Editing a nanobody against a cupin protein

The target, a quercetin dioxygenase-like cupin family protein from Novispirillum itersonii: MAINLISLAHTLPKEWQGHRAGSLEGTALKLFRMEGTALPEECHPDYTEIFIVLEGEMHLVVNGETETLRAGDMRHIPPSTPHSVLAGSRGVLMILDNEPA

The starting nanobody: QVQLQESGGGLVQTGGSLRLSCKASGRTSDIYSMAWSRQAPGKQREFVASIRWSGSYLYYSGSVKGRFTVSRDNAKETVYLQMNDLKPEDSAVYYCAAGTSMSPGGVDEDDAYWGRGTQVTVSS

In silico complex, binder last:
């Protein structure tokens, strides 16, 4: 059965509350809604993340440099790469990572 | 619900070390992530470190990276904050928080369970 991820994200109860929409061989597909709240800088020494904007736009800081990602854009975040999300980001974000369950 | 109790605070000299503990009780199976935050007088509370309840992921703020270590004792349902090379600017009330929802960073503070805090004072 096909799943529309954008529709699913809009059913989530709260901004930045994640939903595991699926997994593949230890990689989790995590879905989030963005409603303008910033996220603080974080850095993951042990794994890669892939950010995919499905709707709207995200103002992402990577290694101190601001990038705006729009629907359809993908950004690879290598291990040990500082990143944060600026206020004003809105829409639907999918994160792929290999965080253990 | 989840109840949290911090311990291990106190007075220490610059360059010294302390180990904070946070004991979780209640519905601890609901916990996704644990975090330490701190608040100095007249300042906003700031994130310090976090760990997944599984113990598999560790996050640190830039101000404490390399000096502080967060860890978990599965058998005791306890999270620790080992603080080394303490500086006067580390003086604050340290709070433990537990989140039960998935968050891309440590703990979603708006939906977290919070401890009462433990005072750390670093003298020069």

The site spans target strands and loops, with hydrophobic Trp16, Phe32 and Leu39 alongside charged Lys14 and Glu99. None of these binders was made or tested; structures and outcomes alike are computed. Numbering runs sequentially along each chain, not by an antibody scheme. Every edit is made to the best binder so far, the incumbent.

1. Binder Pro104, in CDR3, rests against target Trp16, Phe32 and Leu39. Is p.Pro104Asp likely to gain or lose affinity? It is predicted to lose. No reliable pose emerges, but a carboxylate is probably costly to bury among these hydrophobic side chains.

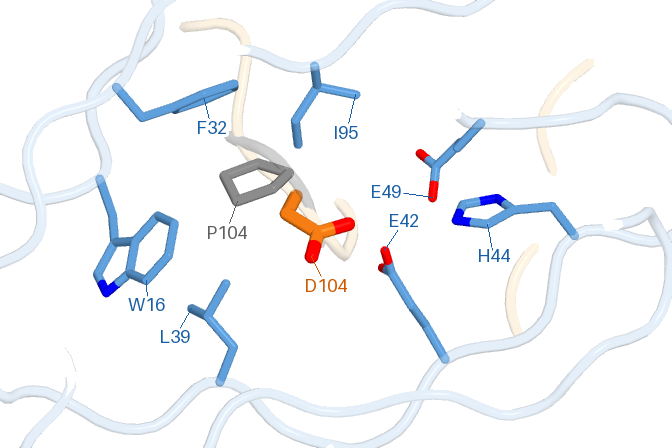
The p.Pro104Asp variant is laid onto the incumbent's pose, with the old side chain gray, the new one orange, and target residues, including Trp16, Phe32 and Leu39, blue. Each close-up shows one of several predicted models, with close polar atoms joined by dashes; some don't hold up in repeat predictions, and the text doesn't count them.

2. Binder Asp111, in CDR3, forms a salt bridge with target Lys14. Where does p.Asp111Asn stand relative to the incumbent? Behind it in predicted binding, with an uncertain pose. Asparagine keeps roughly the shape but drops the charge, suggesting that the charge matters.

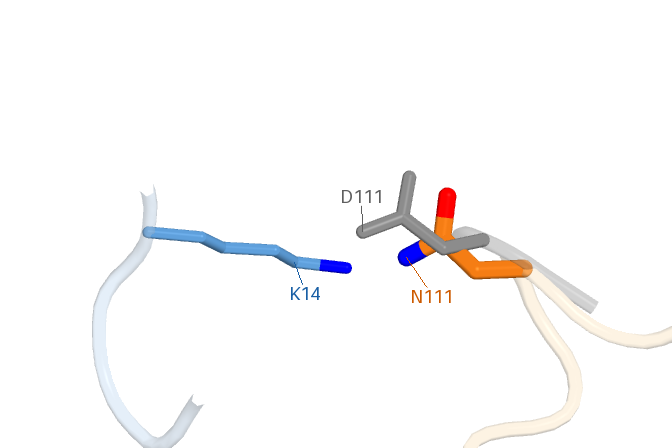
The p.Asp111Asn edit is shown with target Lys14.

3. Return to binder Pro104 and its target neighbours Trp16, Phe32 and Leu39. Is p.Pro104Ser an upgrade or a downgrade? A predicted downgrade, and the binder cannot be placed with confidence. Since uncharged serine also loses, proline's nonpolar ring or its restraint on the backbone probably counts.

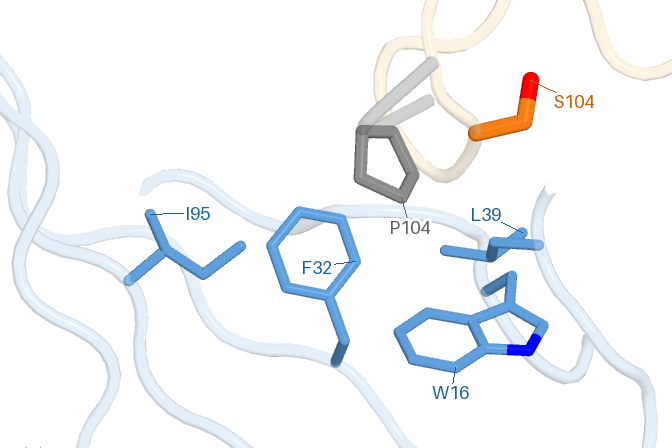
The p.Pro104Ser variant is laid onto the incumbent's pose beside target Trp16, Phe32, Leu39 and Ile95.

4. Binder Gly55, in CDR2, has no consistent target contact. What's the verdict on p.Gly55Ser? Favourable: modelled binding improves, and this becomes the incumbent. The serine hydrogen-bonds to target Glu99 and lies against Pro100, plausibly steadying CDR2. Binder Tyr57 also gains contact with target Asp97 and Asn98, although binder Arg52 now sits near the like charge of target Lys30.

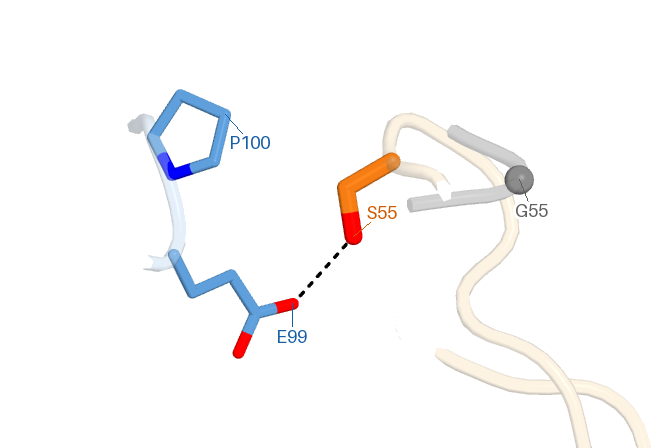
The p.Gly55Ser edit appears with target Glu99 and Pro100, the old binder laid onto the new pose.

5. Binder Arg52, in CDR2, lies near target Lys30 while touching and salt-bridging Glu99. What does p.Arg52Tyr do to affinity? It is predicted to lower it sharply. There is no dependable pose, but the lost bridge presumably outweighs any relief from repulsion.

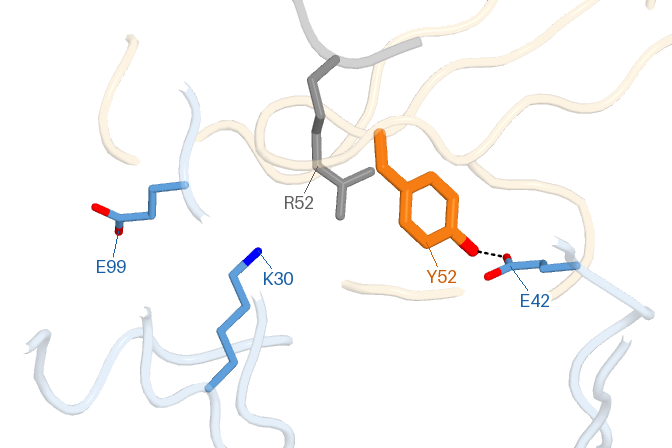
The p.Arg52Tyr edit is shown with target Lys30, Glu42 and Glu99.

6. Binder Tyr57, in CDR2, lies against target Tyr47, Asp97, Asn98 and Glu99, hydrogen-bonding to the backbone of Asn98 and Glu99. Binder Gly106, in CDR3, grazes target Glu42. Is p.Tyr57Trp + p.Gly106Arg likely to gain or lose affinity? A large loss is expected, with no trustworthy pose. Both edits add bulk, and either could disturb the fit.

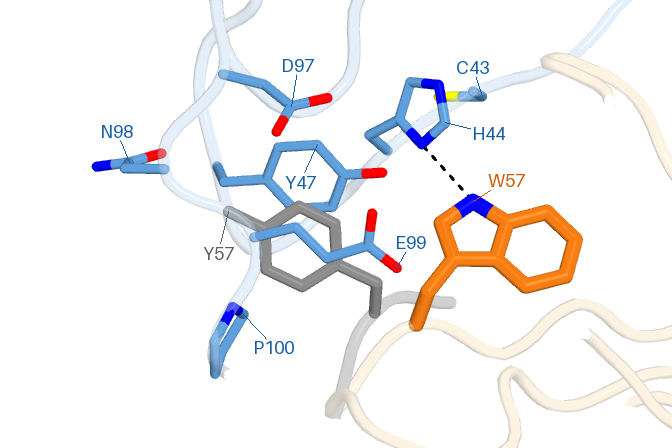
The p.Tyr57Trp edit appears among target residues including Tyr47, Asp97, Asn98 and Glu99.

7. Take binder Tyr57 alone, lying across target Tyr47 and the Asp97 to Glu99 stretch. Where does p.Tyr57Asn stand against the incumbent? Behind it in computed binding. The pose is unresolved, but a short amide probably cannot cover the surface that the ring does.

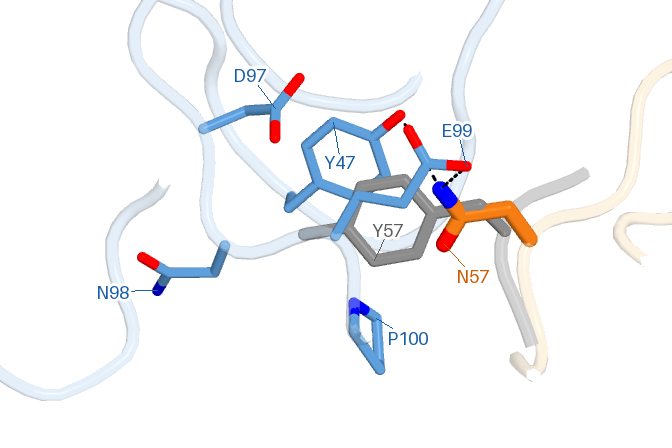
The p.Tyr57Asn edit is shown with target Tyr47 and Asp97 through Pro100.

8. Binder Leu58, in CDR2, contacts target Pro45, while binder Ser103, in CDR3, brushes target Trp16 and Phe32. Is p.Leu58Tyr + p.Ser103Trp an upgrade or a downgrade? A large predicted upgrade, and both edits are carried forward. Binder Tyr58 still meets target Pro45, adding a hydrogen bond to Asp46 and a backbone hydrogen bond to Tyr47. Binder Trp103 settles against target Trp16 and Gln17. Binder Tyr32 loses its hydrogen bond to target Glu99, and binder Met102 its contact with target Phe32. The larger rings seem to repay those losses, though neither edit can be credited alone.

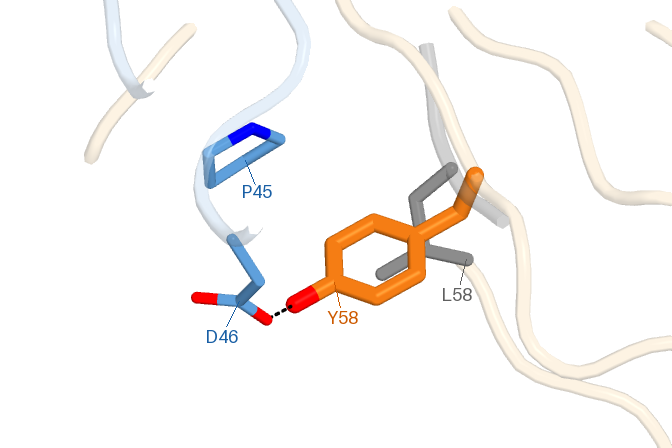
The p.Leu58Tyr edit is shown with target Pro45 and Asp46.

9. Binder Tyr58 now engages target Pro45, Asp46 and Tyr47, and binder Pro104 still meets target Trp16, Phe32 and Leu39. What's the verdict on p.Tyr58Ile + p.Pro104Trp? Unfavourable, with much weaker predicted binding. The tryptophan reaches additional target residues, including Phe51, Val85, Leu93 and Ile95. But the isoleucine only skims the target, without tyrosine's hydrogen bonds, and binder Ser55 and Tyr57 lose contacts too. A loosened CDR2 may outweigh the new burial, though either edit could be responsible.

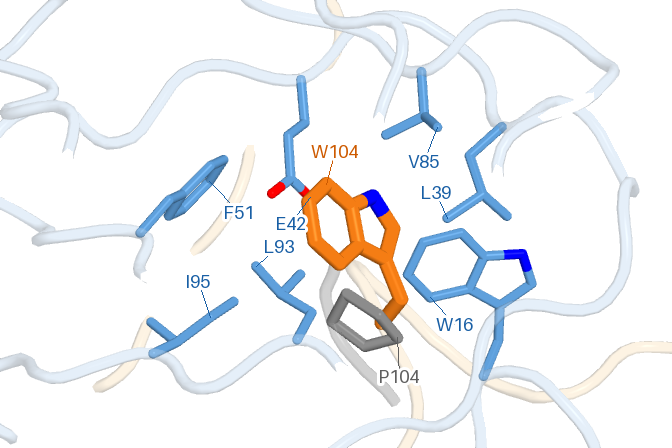
The p.Pro104Trp edit appears among target residues including Trp16, Phe51, Val85, Leu93 and Ile95.

10. Binder Tyr57 covers target Tyr47 and Asp97 through Glu99, while binder Gly105, in CDR3, just reaches target Glu42. What does p.Tyr57Asn + p.Gly105Leu do to affinity? It lowers the computed affinity greatly. The leucine meets target Pro40 and Glu42, while the asparagine retains target Tyr47, Glu99 and the bond to Asn98's backbone. Binder Ser55 loses its hold on target Glu99 and Pro100. Asparagine already lost on its own, so it probably contributes; leucine's share is unknown.

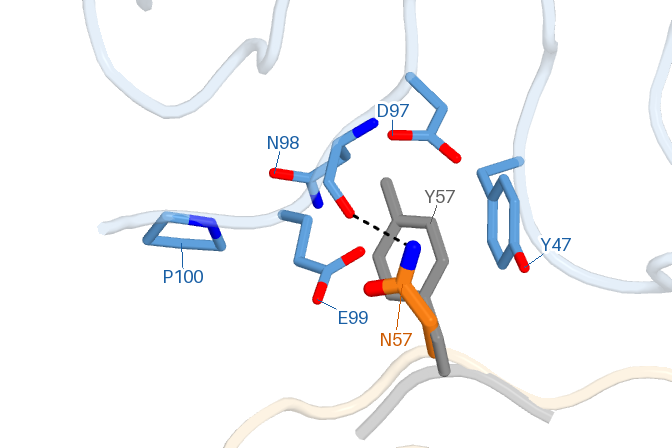
The p.Tyr57Asn edit of this pair appears with target Tyr47 and Asp97 through Pro100.

11. Binder Tyr32, in CDR1, now makes only glancing contact with target Lys30 and Glu99. Is p.Tyr32Leu an upgrade or a downgrade? A steep predicted downgrade. The leucine finds no lasting contact, binder Met102 leaves target His19, and binder Tyr57 gains target Pro100. These modest changes do not explain so large a loss.

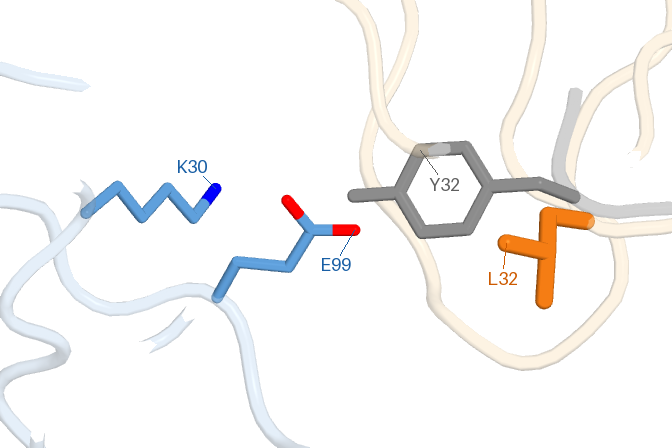
The p.Tyr32Leu edit is shown with target Lys30 and Glu99.

12. Binder Tyr57 touches target Tyr47, Asn98 and the acidic Asp97 and Glu99. Where does p.Tyr57Arg stand relative to the incumbent? Behind it in modelled binding. The arginine forms salt bridges with those acids but approaches target Lys30. Binder Ser55 loses its packing, and binder Tyr58 its backbone bond to target Tyr47. Repulsion and disturbed neighbours may cost more than the bridges return.

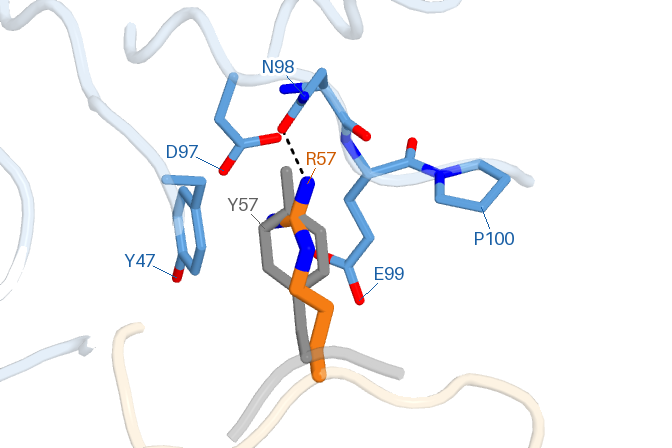
The p.Tyr57Arg edit is shown with target Tyr47 and Asp97 through Pro100.

13. Binder Tyr59, in CDR2, leans on target Glu42, His44 and Tyr47. Is p.Tyr59Asn likely to gain or lose affinity? It is expected to lose. The asparagine only brushes target Glu42, Cys43 and His44, and binder Ser55, Tyr57 and Tyr58 shed contacts. The ring probably helps seat the whole loop.

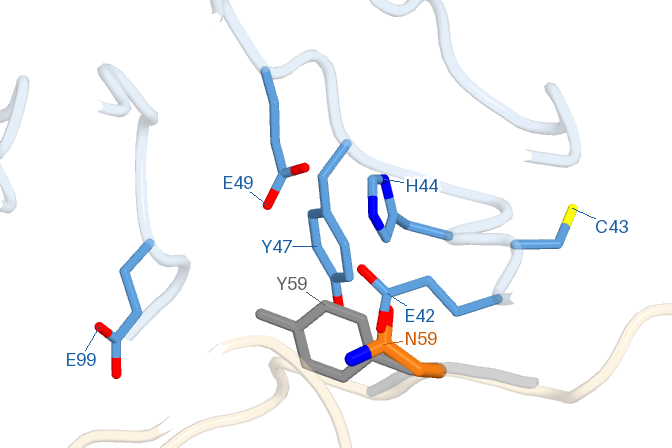
The p.Tyr59Asn edit appears among target residues including Glu42, His44 and Tyr47.

14. Binder Ser101, in CDR3, sits against target Gln17. What's the verdict on p.Ser101Val? Favourable: predicted binding improves, and the variant becomes the incumbent. Valine touches the same glutamine, so the contacts do not explain the gain; its branched side chain may fit more snugly or stiffen the loop.

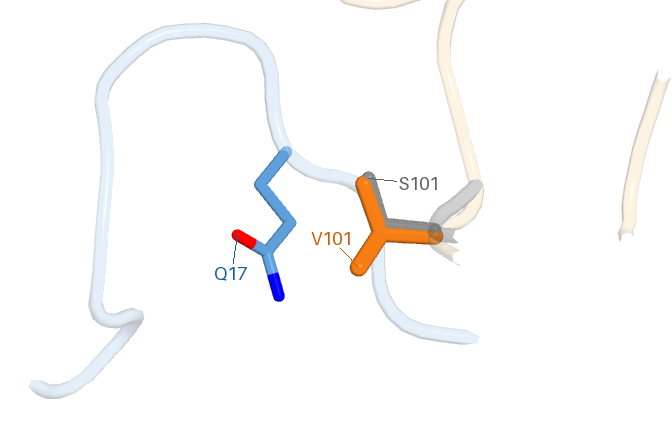
The p.Ser101Val edit is shown with target Gln17.

15. Binder Tyr57 both covers target Tyr47 and Asp97 through Glu99 and hydrogen-bonds to the target backbone. What does p.Tyr57Phe do to affinity? Nothing meaningful is predicted, and the incumbent keeps its tyrosine. Phenylalanine still contacts target Tyr47, Asp97 and Glu99 without the hydrogen bonds, suggesting that the ring matters more than the hydroxyl.

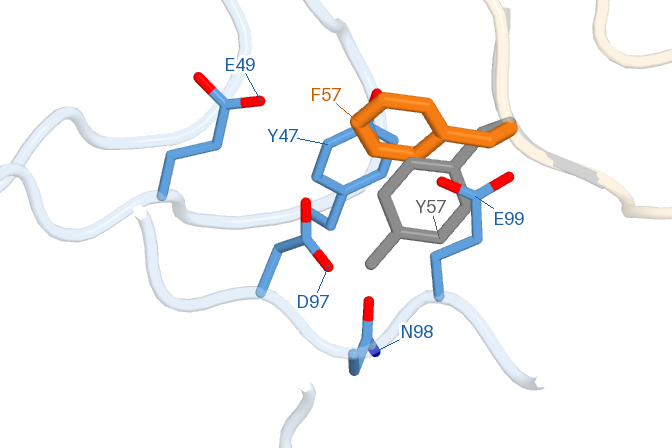
The p.Tyr57Phe edit appears among target residues including Tyr47, Asp97 and Glu99.

16. Binder Gly106 lightly touches target Glu42. Is p.Gly106Lys likely to gain or lose affinity? It is predicted to lose heavily. The lysine lies against target Pro40 without forming a salt bridge, and binder Trp103 gains contact with target Lys14. The contacts leave the loss unexplained, but a need for glycine's smallness or flexibility would also fit the earlier variant with arginine here.

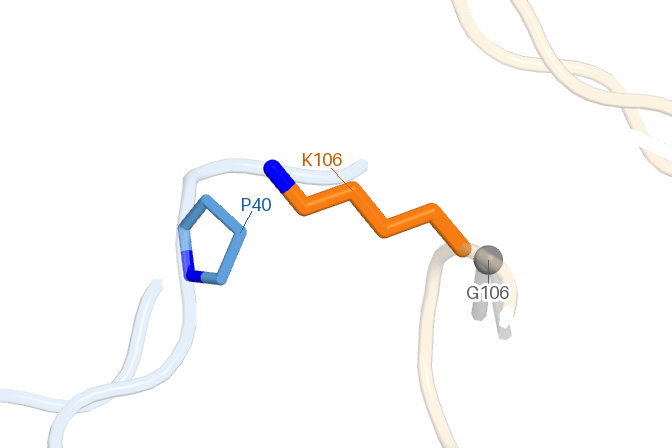
The p.Gly106Lys edit is shown with target Pro40.

The best design carries p.Gly55Ser + p.Leu58Tyr + p.Ser101Val + p.Ser103Trp. It is predicted to bind far better than the start, with a confidently modelled interface.

Its sequence: QVQLQESGGGLVQTGGSLRLSCKASGRTSDIYSMAWSRQAPGKQREFVASIRWSSSYYYYSGSVKGRFTVSRDNAKETVYLQMNDLKPEDSAVYYCAAGTVMWPGGVDEDDAYWGRGTQVTVSS

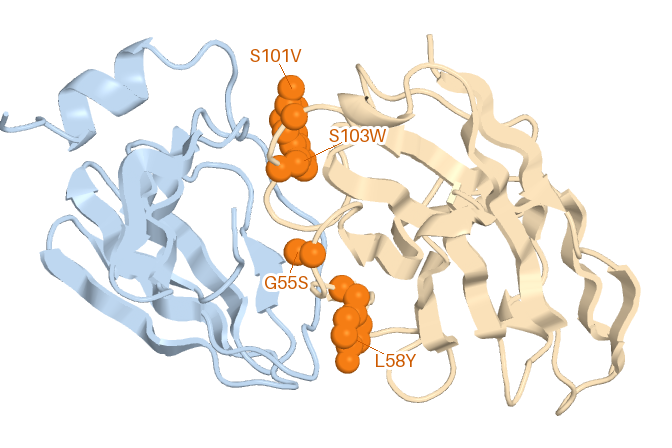
The whole final complex shows the target in pale blue and the binder in pale orange, with side chains that differ from the start as orange spheres.

What, then, does this target want? In the binder's CDR2, the predictions favor positive Arg52 and small, polar Ser55 facing target Glu99, followed by aromatic rings at 57 to 59, with tyrosine or phenylalanine serving at 57. Binder framework residues Tyr60 and Gly62 extend this surface through backbone hydrogen bonds to target Cys43 and Glu41.

In CDR3, they favor Val101, Trp103 and Pro104 as nonpolar cover around target Trp16, Gln17, Phe32 and Leu39, though binder Trp103 and Tyr58 are supported only as a pair. Binder Met102 pairs backbones with target Gly18, and acidic binder Asp108 and Asp111 meet target Lys14.

The predictions argue against small polar replacements for the binder's rings at 57, 59 and 104, arginine at 57, removing the charge at 52 or 111, and long basic side chains at 106. They also favor keeping binder Tyr32, since even a residue that scarcely meets the target can be costly to replace.